Q: The target is a PX domain-containing protein: MELFIPSSQQVREGGKSYYVYKVEVRFAGWKNTLEKRYSEFLELHRVMKLLRRALHSPLPHFPGQHIWKQITGGLSDEDVEERRIELQNYMQALINSECAKNSTYFPEFVNLPENIRELWRTS

The starting design is a 68-residue minibinder: DEDEDDDDEEDEDEEDELAELLAGASRDFALALARSLLTAARRNGKSSSRSIRKIIRAIIRYLLRRDQ

In silico complex, binder last:
Amino acid sequence: MELFIPSSQQVREGGKSYYVYKVEVRFAGWKNTLEKRYSEFLELHRVMKLLRRALHSPLPHFPGQHIWKQITGGLSDEDVEERRIELQNYMQALINSECAKNSTYFPEFVNLPENIRELWRTS
Amino acid sequence: DEDEDDDDEEDEDEEDELAELLAGASRDFALALARSLLTAARRNGKSSSRSIRKIIRAIIRYLLRRDQ
Repeated sequence: MELFIPSSQQVREGGKSYYVYKVEVRFAGWKNTLEKRYSEFLELHRVMKLLRRALHSPLPHFPGQHIWKQITGGLSDEDVEERRIELQNYMQALINSECAKNSTYFPEFVNLPENIRELWRTS
Repeated sequence: DEDEDDDDEEDEDEEDELAELLAGASRDFALALARSLLTAARRNGKSSSRSIRKIIRAIIRYLLRRDQ
């Protein structure tokens, strides 16, 4: 499986502003593009941590929250770009992990079609 | 020199992380998580499968308390 996070985009709706990250995934001739927020990646990581403990198998480094910057005015464009790169590195390492391959949570996160999931899990 | 502590605090750490994960989560998310973990339990040996089933039972207990 190949995974890239080539860009981010600011979204403004209902007086709120947040960033979405474009995720591009390819495997076995299939490809997909998704949009995910940081909080959705954080949720994925929290699930993977449960599996890390249950399987005694390591996880890659996950990029931290910027709570202090969020309180004082939000993330800069540079902070968002750094986070994009770190999320890409995290996801590229995660697709090879035992934690990601031993549940349906990760393939559902990227919408991997069911007919190629076993091929990915054993690759 | 009498510190013979057989400390197994793994279960406590798992419950803390699970509580954080579920605190902002919908009921549908928690149920989907439990289903995903059931698949993981089926794919693993006895020891890992037992650990995963403990997590699943904790999710169900959490949902039952929340829905009183």

Where do they meet?

A: The binder's three helices cover a mostly helical site. The target offers nonpolar Val47, Leu50, Leu51, Ala54 and Leu55, bordered by charged residues, and a neighboring stretch from Asn102 to Tyr105. All structures here, and every change's effect on binding, are computed rather than measured.

Q: What does changing the binder's alanine 40 to isoleucine do?

A: Ala40, in the second helix, rests against target Ser103. The change is predicted to be deleterious. The variant has no reliable placement on the target, perhaps because a branched side chain needs more room.

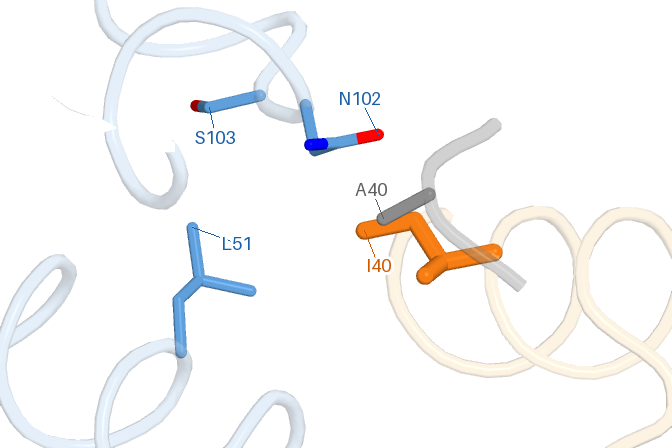
Alanine 40 to isoleucine near target Leu51, Asn102 and Ser103, with the old side chain gray, the new one orange and target residues blue. Only one of the repeated predictions is pictured each time, with dashes for its possible hydrogen bonds; a bond that most other predictions lack is treated as absent in the text.

Q: And leucine 21 to lysine?

A: Leu21, in the first helix, touches target Val47. Predicted affinity decreases, and the binder's position becomes uncertain. A charged lysine is probably a poor partner for nonpolar valine.

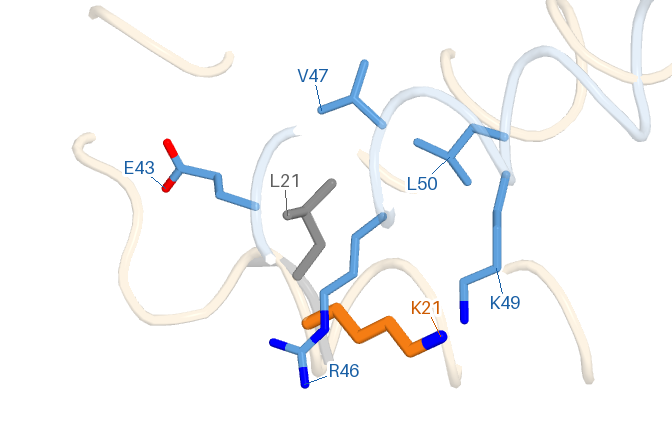
Leucine 21 to lysine, overlaid on the earlier pose, near target Glu43, Arg46 and Val47.

Q: What about phenylalanine 29 to methionine?

A: Phe29, in the second helix, lies against target Glu43 and Tyr105. Methionine is predicted to be deleterious and yields no dependable pose. A flexible chain may not replace the ring's flat surface.

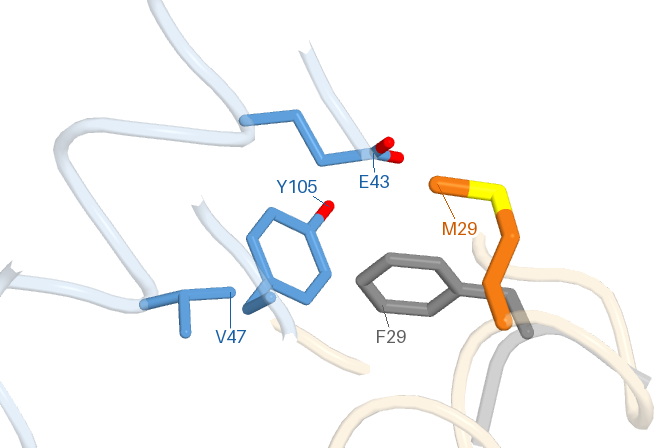
Phenylalanine 29 to methionine, overlaid on the earlier pose, near target Glu43, Val47 and Tyr105.

Q: How does alanine 40 to proline fare?

A: With this replacement for the alanine beside target Ser103, predicted affinity decreases. No clear contacts emerge, but proline lacks a backbone amide hydrogen and likely distorts the helix.

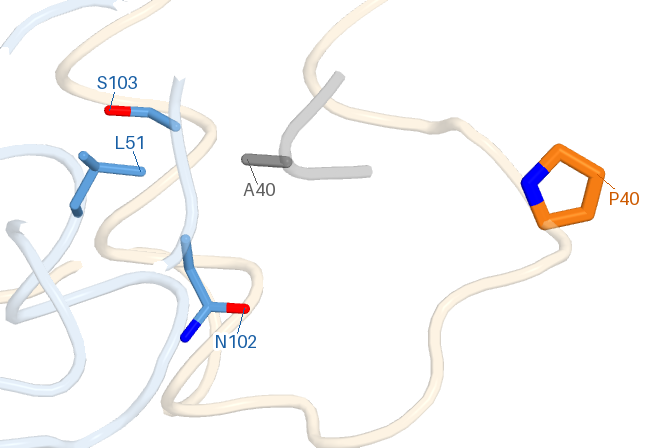
Alanine 40 to proline, overlaid on the earlier pose, near target Asn102 and Ser103.

Q: And aspartate 8 to glutamate?

A: Asp8, in the first helix, has no lasting contact with the target. The change is predicted to be neutral and is not kept. Glutamate carries the same charge and likewise finds no steady partner.

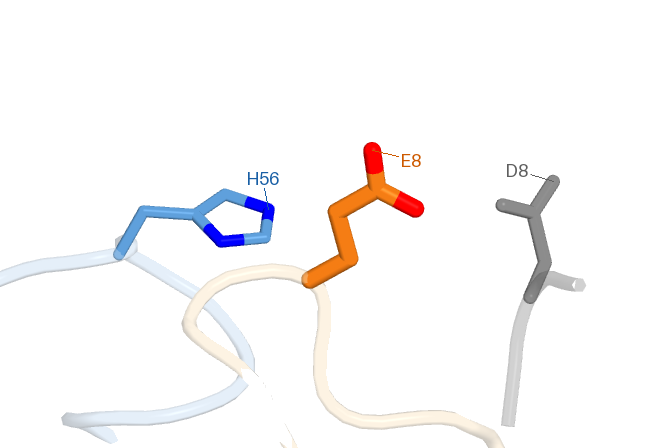
Aspartate 8 to glutamate near target His56, with the old binder overlaid on the new pose.

Q: What happens with arginine 43 to glutamate?

A: The binder's Arg43, in the second helix, touches target Arg121 despite their shared positive charge. Reversing the charge is predicted to be deleterious, and the pose becomes unreliable. Arginine's reach and packing may be worth more than the repulsion costs.

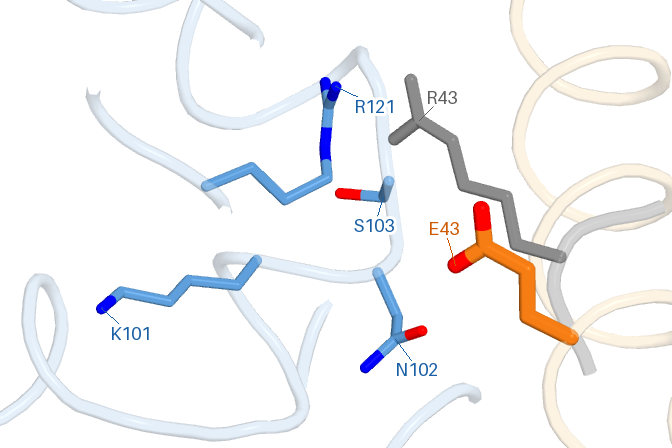
Arginine 43 to glutamate near target Lys101, Asn102 and Arg121.

Q: And lysine 46 to glycine?

A: Lys46 sits in the loop between the second and third helices, with no stable target contact. Predicted affinity increases, making this the best design so far. Glycine makes no steady contact either, and binder Ser36 loses its hydrogen bond to the backbone of target Tyr105, so these contacts don't explain the gain. Glycine may let the loop turn more easily.

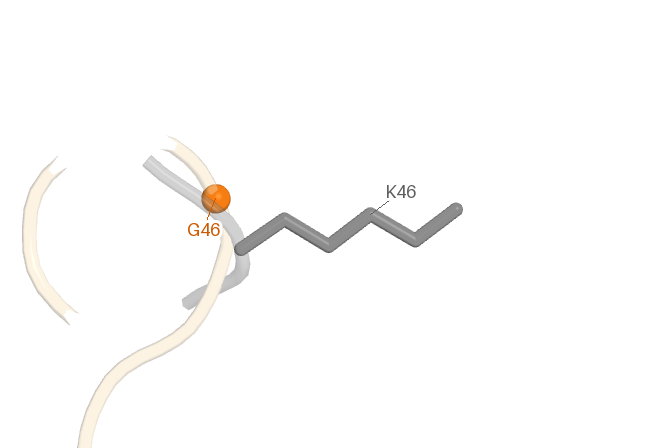
Lysine 46 to glycine, with no target residue near enough to draw.

Q: With Gly46 carried forward, what does asparagine 44 to tyrosine do?

A: In this design Asn44, in the same loop, hydrogen-bonds to target Asn102. Predicted affinity decreases sharply, with no trustworthy pose. The bulky ring probably cannot reproduce the short amide's bond.

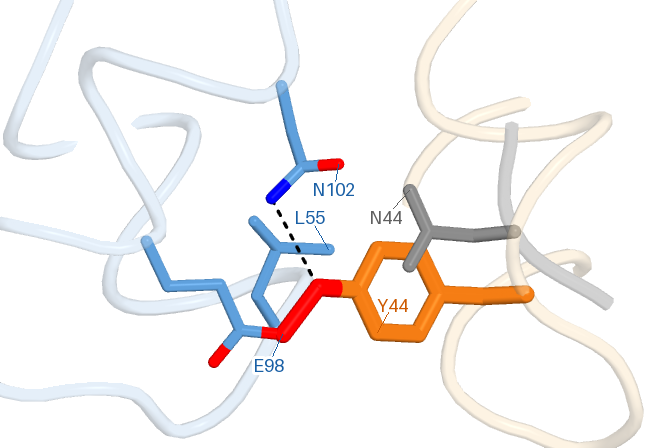
Asparagine 44 to tyrosine near target Leu55, Glu98 and Asn102.

Q: What about alanine 40 to phenylalanine?

A: Ala40 still touches target Ser103, and here its backbone hydrogen-bonds to that of target Asn102. The change is predicted to be strongly deleterious. The new contacts are uncertain, but a large ring would plausibly force the backbones apart.

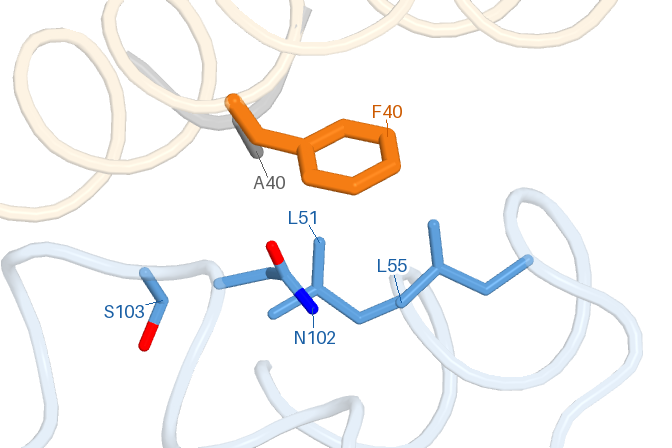
Alanine 40 to phenylalanine near target Leu51, Leu55, Asn102 and Ser103.

Q: And phenylalanine 29 to isoleucine?

A: This removes the ring lying against target Glu43 and Tyr105. Predicted affinity decreases greatly, and the binder has no clear placement. Together with the methionine variant, this suggests that hydrophobicity alone is not enough here.

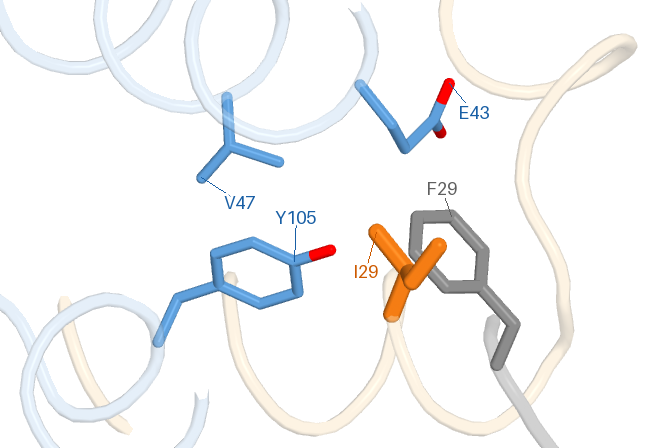
Phenylalanine 29 to isoleucine near target Glu43, Val47 and Tyr105.

Q: How does serine 36 to valine fare?

A: Ser36, in the second helix, nestles against target Thr104 and Tyr105. Valine is predicted to be highly deleterious, leaving the complex poorly defined. Its branching may crowd a close approach, or the lost hydroxyl may matter.

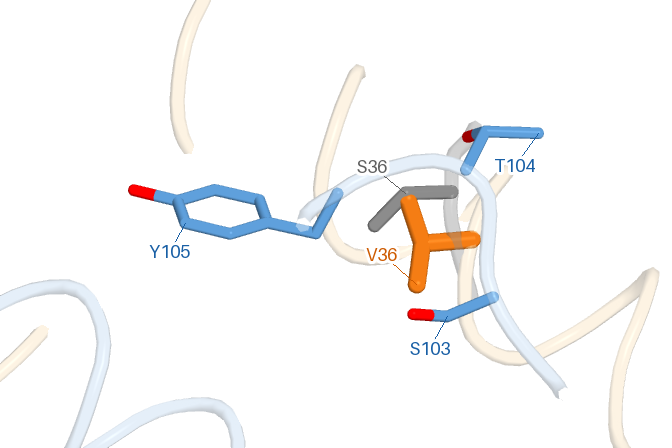
Serine 36 to valine near target Ser103, Thr104 and Tyr105.

Q: What does alanine 40 to isoleucine do with Gly46 present?

A: Ala40 starts out against target Asn102 and Ser103. Predicted affinity decreases steeply, again without a reliable pose. Isoleucine, proline and phenylalanine all fall short, which points to a need for a small, helix-friendly residue.

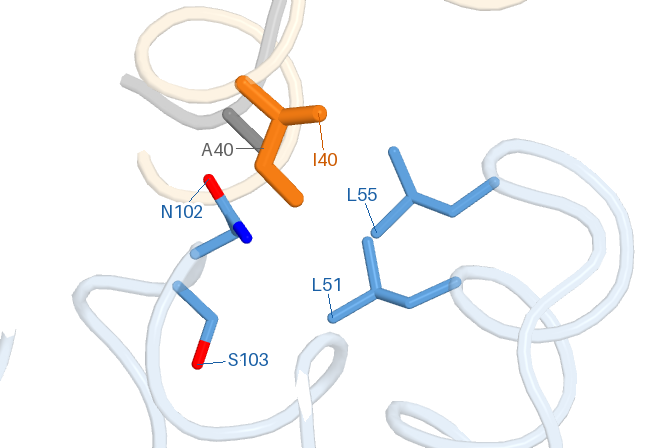
Alanine 40 to isoleucine near target Leu51, Leu55, Asn102 and Ser103.

Q: And alanine 32 to methionine?

A: Ala32, in the second helix, makes no consistent target contact. The change is predicted to be beneficial, and this variant becomes the best design so far. Met32 reaches target Tyr105, probably adding nonpolar packing that alanine is too short to supply.

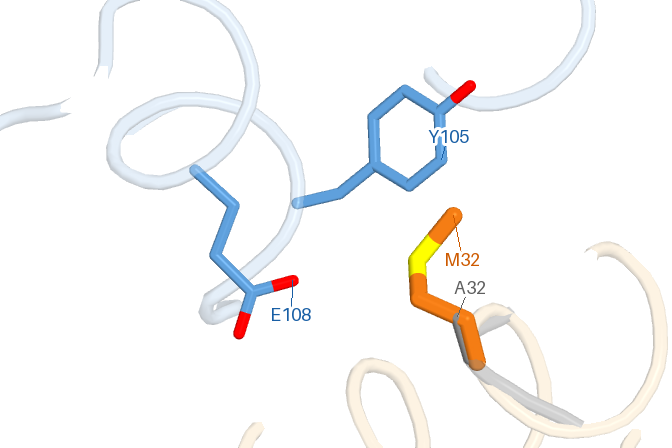
Alanine 32 to methionine near target Tyr105 and Glu108.

Q: Keeping Gly46 and Met32, what about isoleucine 52 to alanine?

A: Ile52, in the third helix, leans on target Ala54. A large decrease in predicted affinity follows, with no dependable pose. Trimming the side chain likely removes hydrophobic contact and may also loosen the binder's own fold.

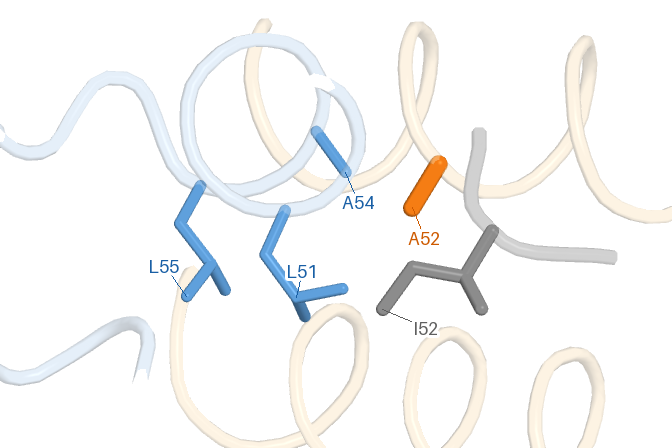
Isoleucine 52 to alanine near target Leu51, Ala54 and Leu55.

Q: And leucine 33 to arginine?

A: Leu33, in the second helix, touches both Val47 and Tyr105 of the target. Arginine is predicted to be severely deleterious. Its placement is uncertain, but burying a charge between those side chains is probably costly.

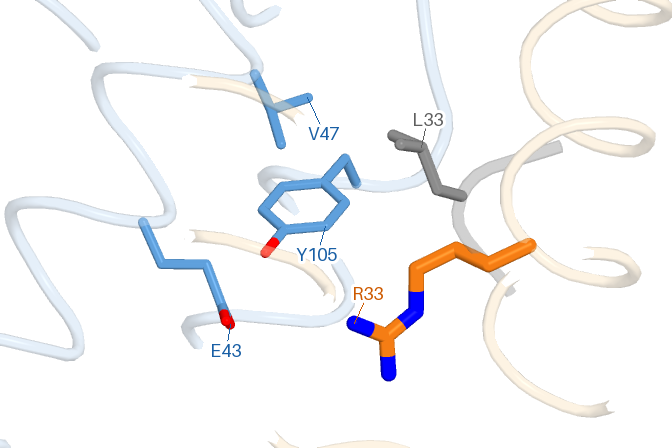
Leucine 33 to arginine, overlaid on the earlier pose, near target Val47 and Tyr105.

Q: What happens with glutamate 4 to valine?

A: Glu4, in a loop near the binder's amino terminus, has no regular target partner. Predicted affinity is essentially unchanged, so glutamate stays. Valine also makes no lasting contact, presumably because the position lies outside the interface.

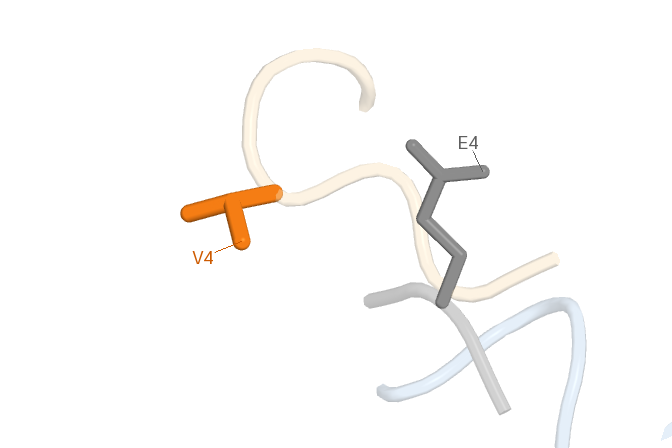
Glutamate 4 to valine, with the old binder overlaid on the new pose and no target residue near enough to draw.

Q: And phenylalanine 29 to tyrosine?

A: Phe29 still rests on target Glu43 and Tyr105. Tyrosine is predicted to be beneficial and is kept. It preserves both contacts and adds a hydrogen bond to Tyr105, while binder Asn44 gains contact with target Leu55. Unlike methionine and isoleucine, it retains the aromatic ring, so the hydroxyl likely adds to an intact fit.

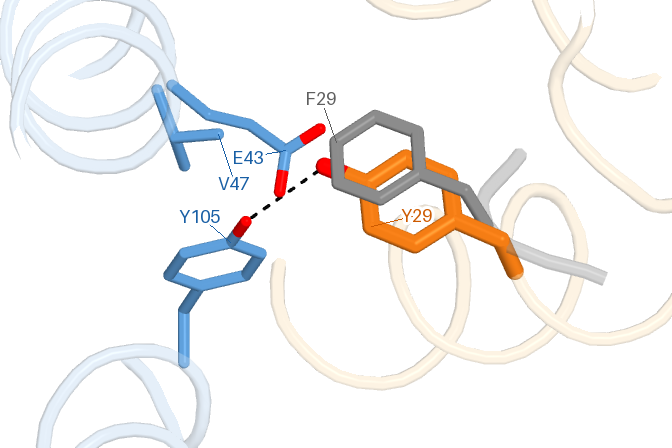
Phenylalanine 29 to tyrosine near target Glu43, Val47 and Tyr105.

Q: Which design is best overall?

A: The one combining lysine 46 to glycine, alanine 32 to methionine and phenylalanine 29 to tyrosine. Its predicted affinity is far above the starting design's, and its interface is modelled with confidence.

Its sequence is: DEDEDDDDEEDEDEEDELAELLAGASRDYALMLARSLLTAARRNGGSSSRSIRKIIRAIIRYLLRRDQ

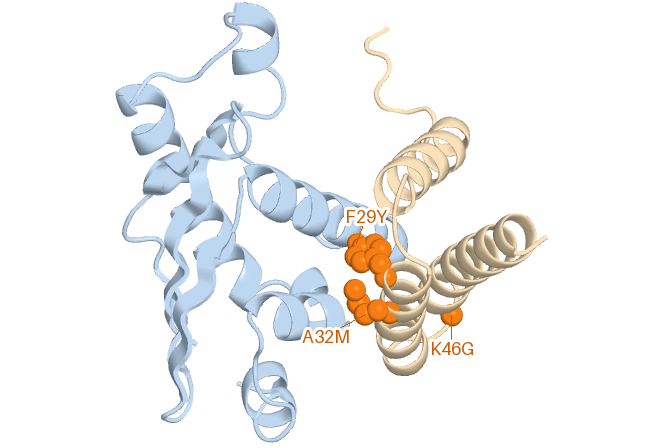
The final complex, with the target pale blue, the binder pale orange and side chains that differ from the start as orange spheres.

Q: What does this target want from a binder?

A: The predictions favor surrounding target Tyr105 with an aromatic residue at binder position 29, preferably tyrosine, plus methionine at 32 and leucine at 33. They also favor nonpolar cover for the target's hydrophobic patch, with binder Leu21 and Leu33 on Val47, and binder Ile52 on Ala54.

Along target Asn102 to Tyr105, they prefer the binder's small Ser36 and Ala40, followed by hydrogen-bonding side chains. In the final model, binder Arg43 bonds to the backbone of target Lys101 and Asn102, and binder Asn44 also bonds to Asn102. Glycine is favored in the loop at 46. Binder Glu17 and Glu20 form salt bridges with target Arg46, though no variant tests them.

The predictions argue against positive charge at binder positions 21 and 33, glutamate at 43, added bulk at 36, 40 or 44, proline at 40, shrinking 52, and losing the ring at 29.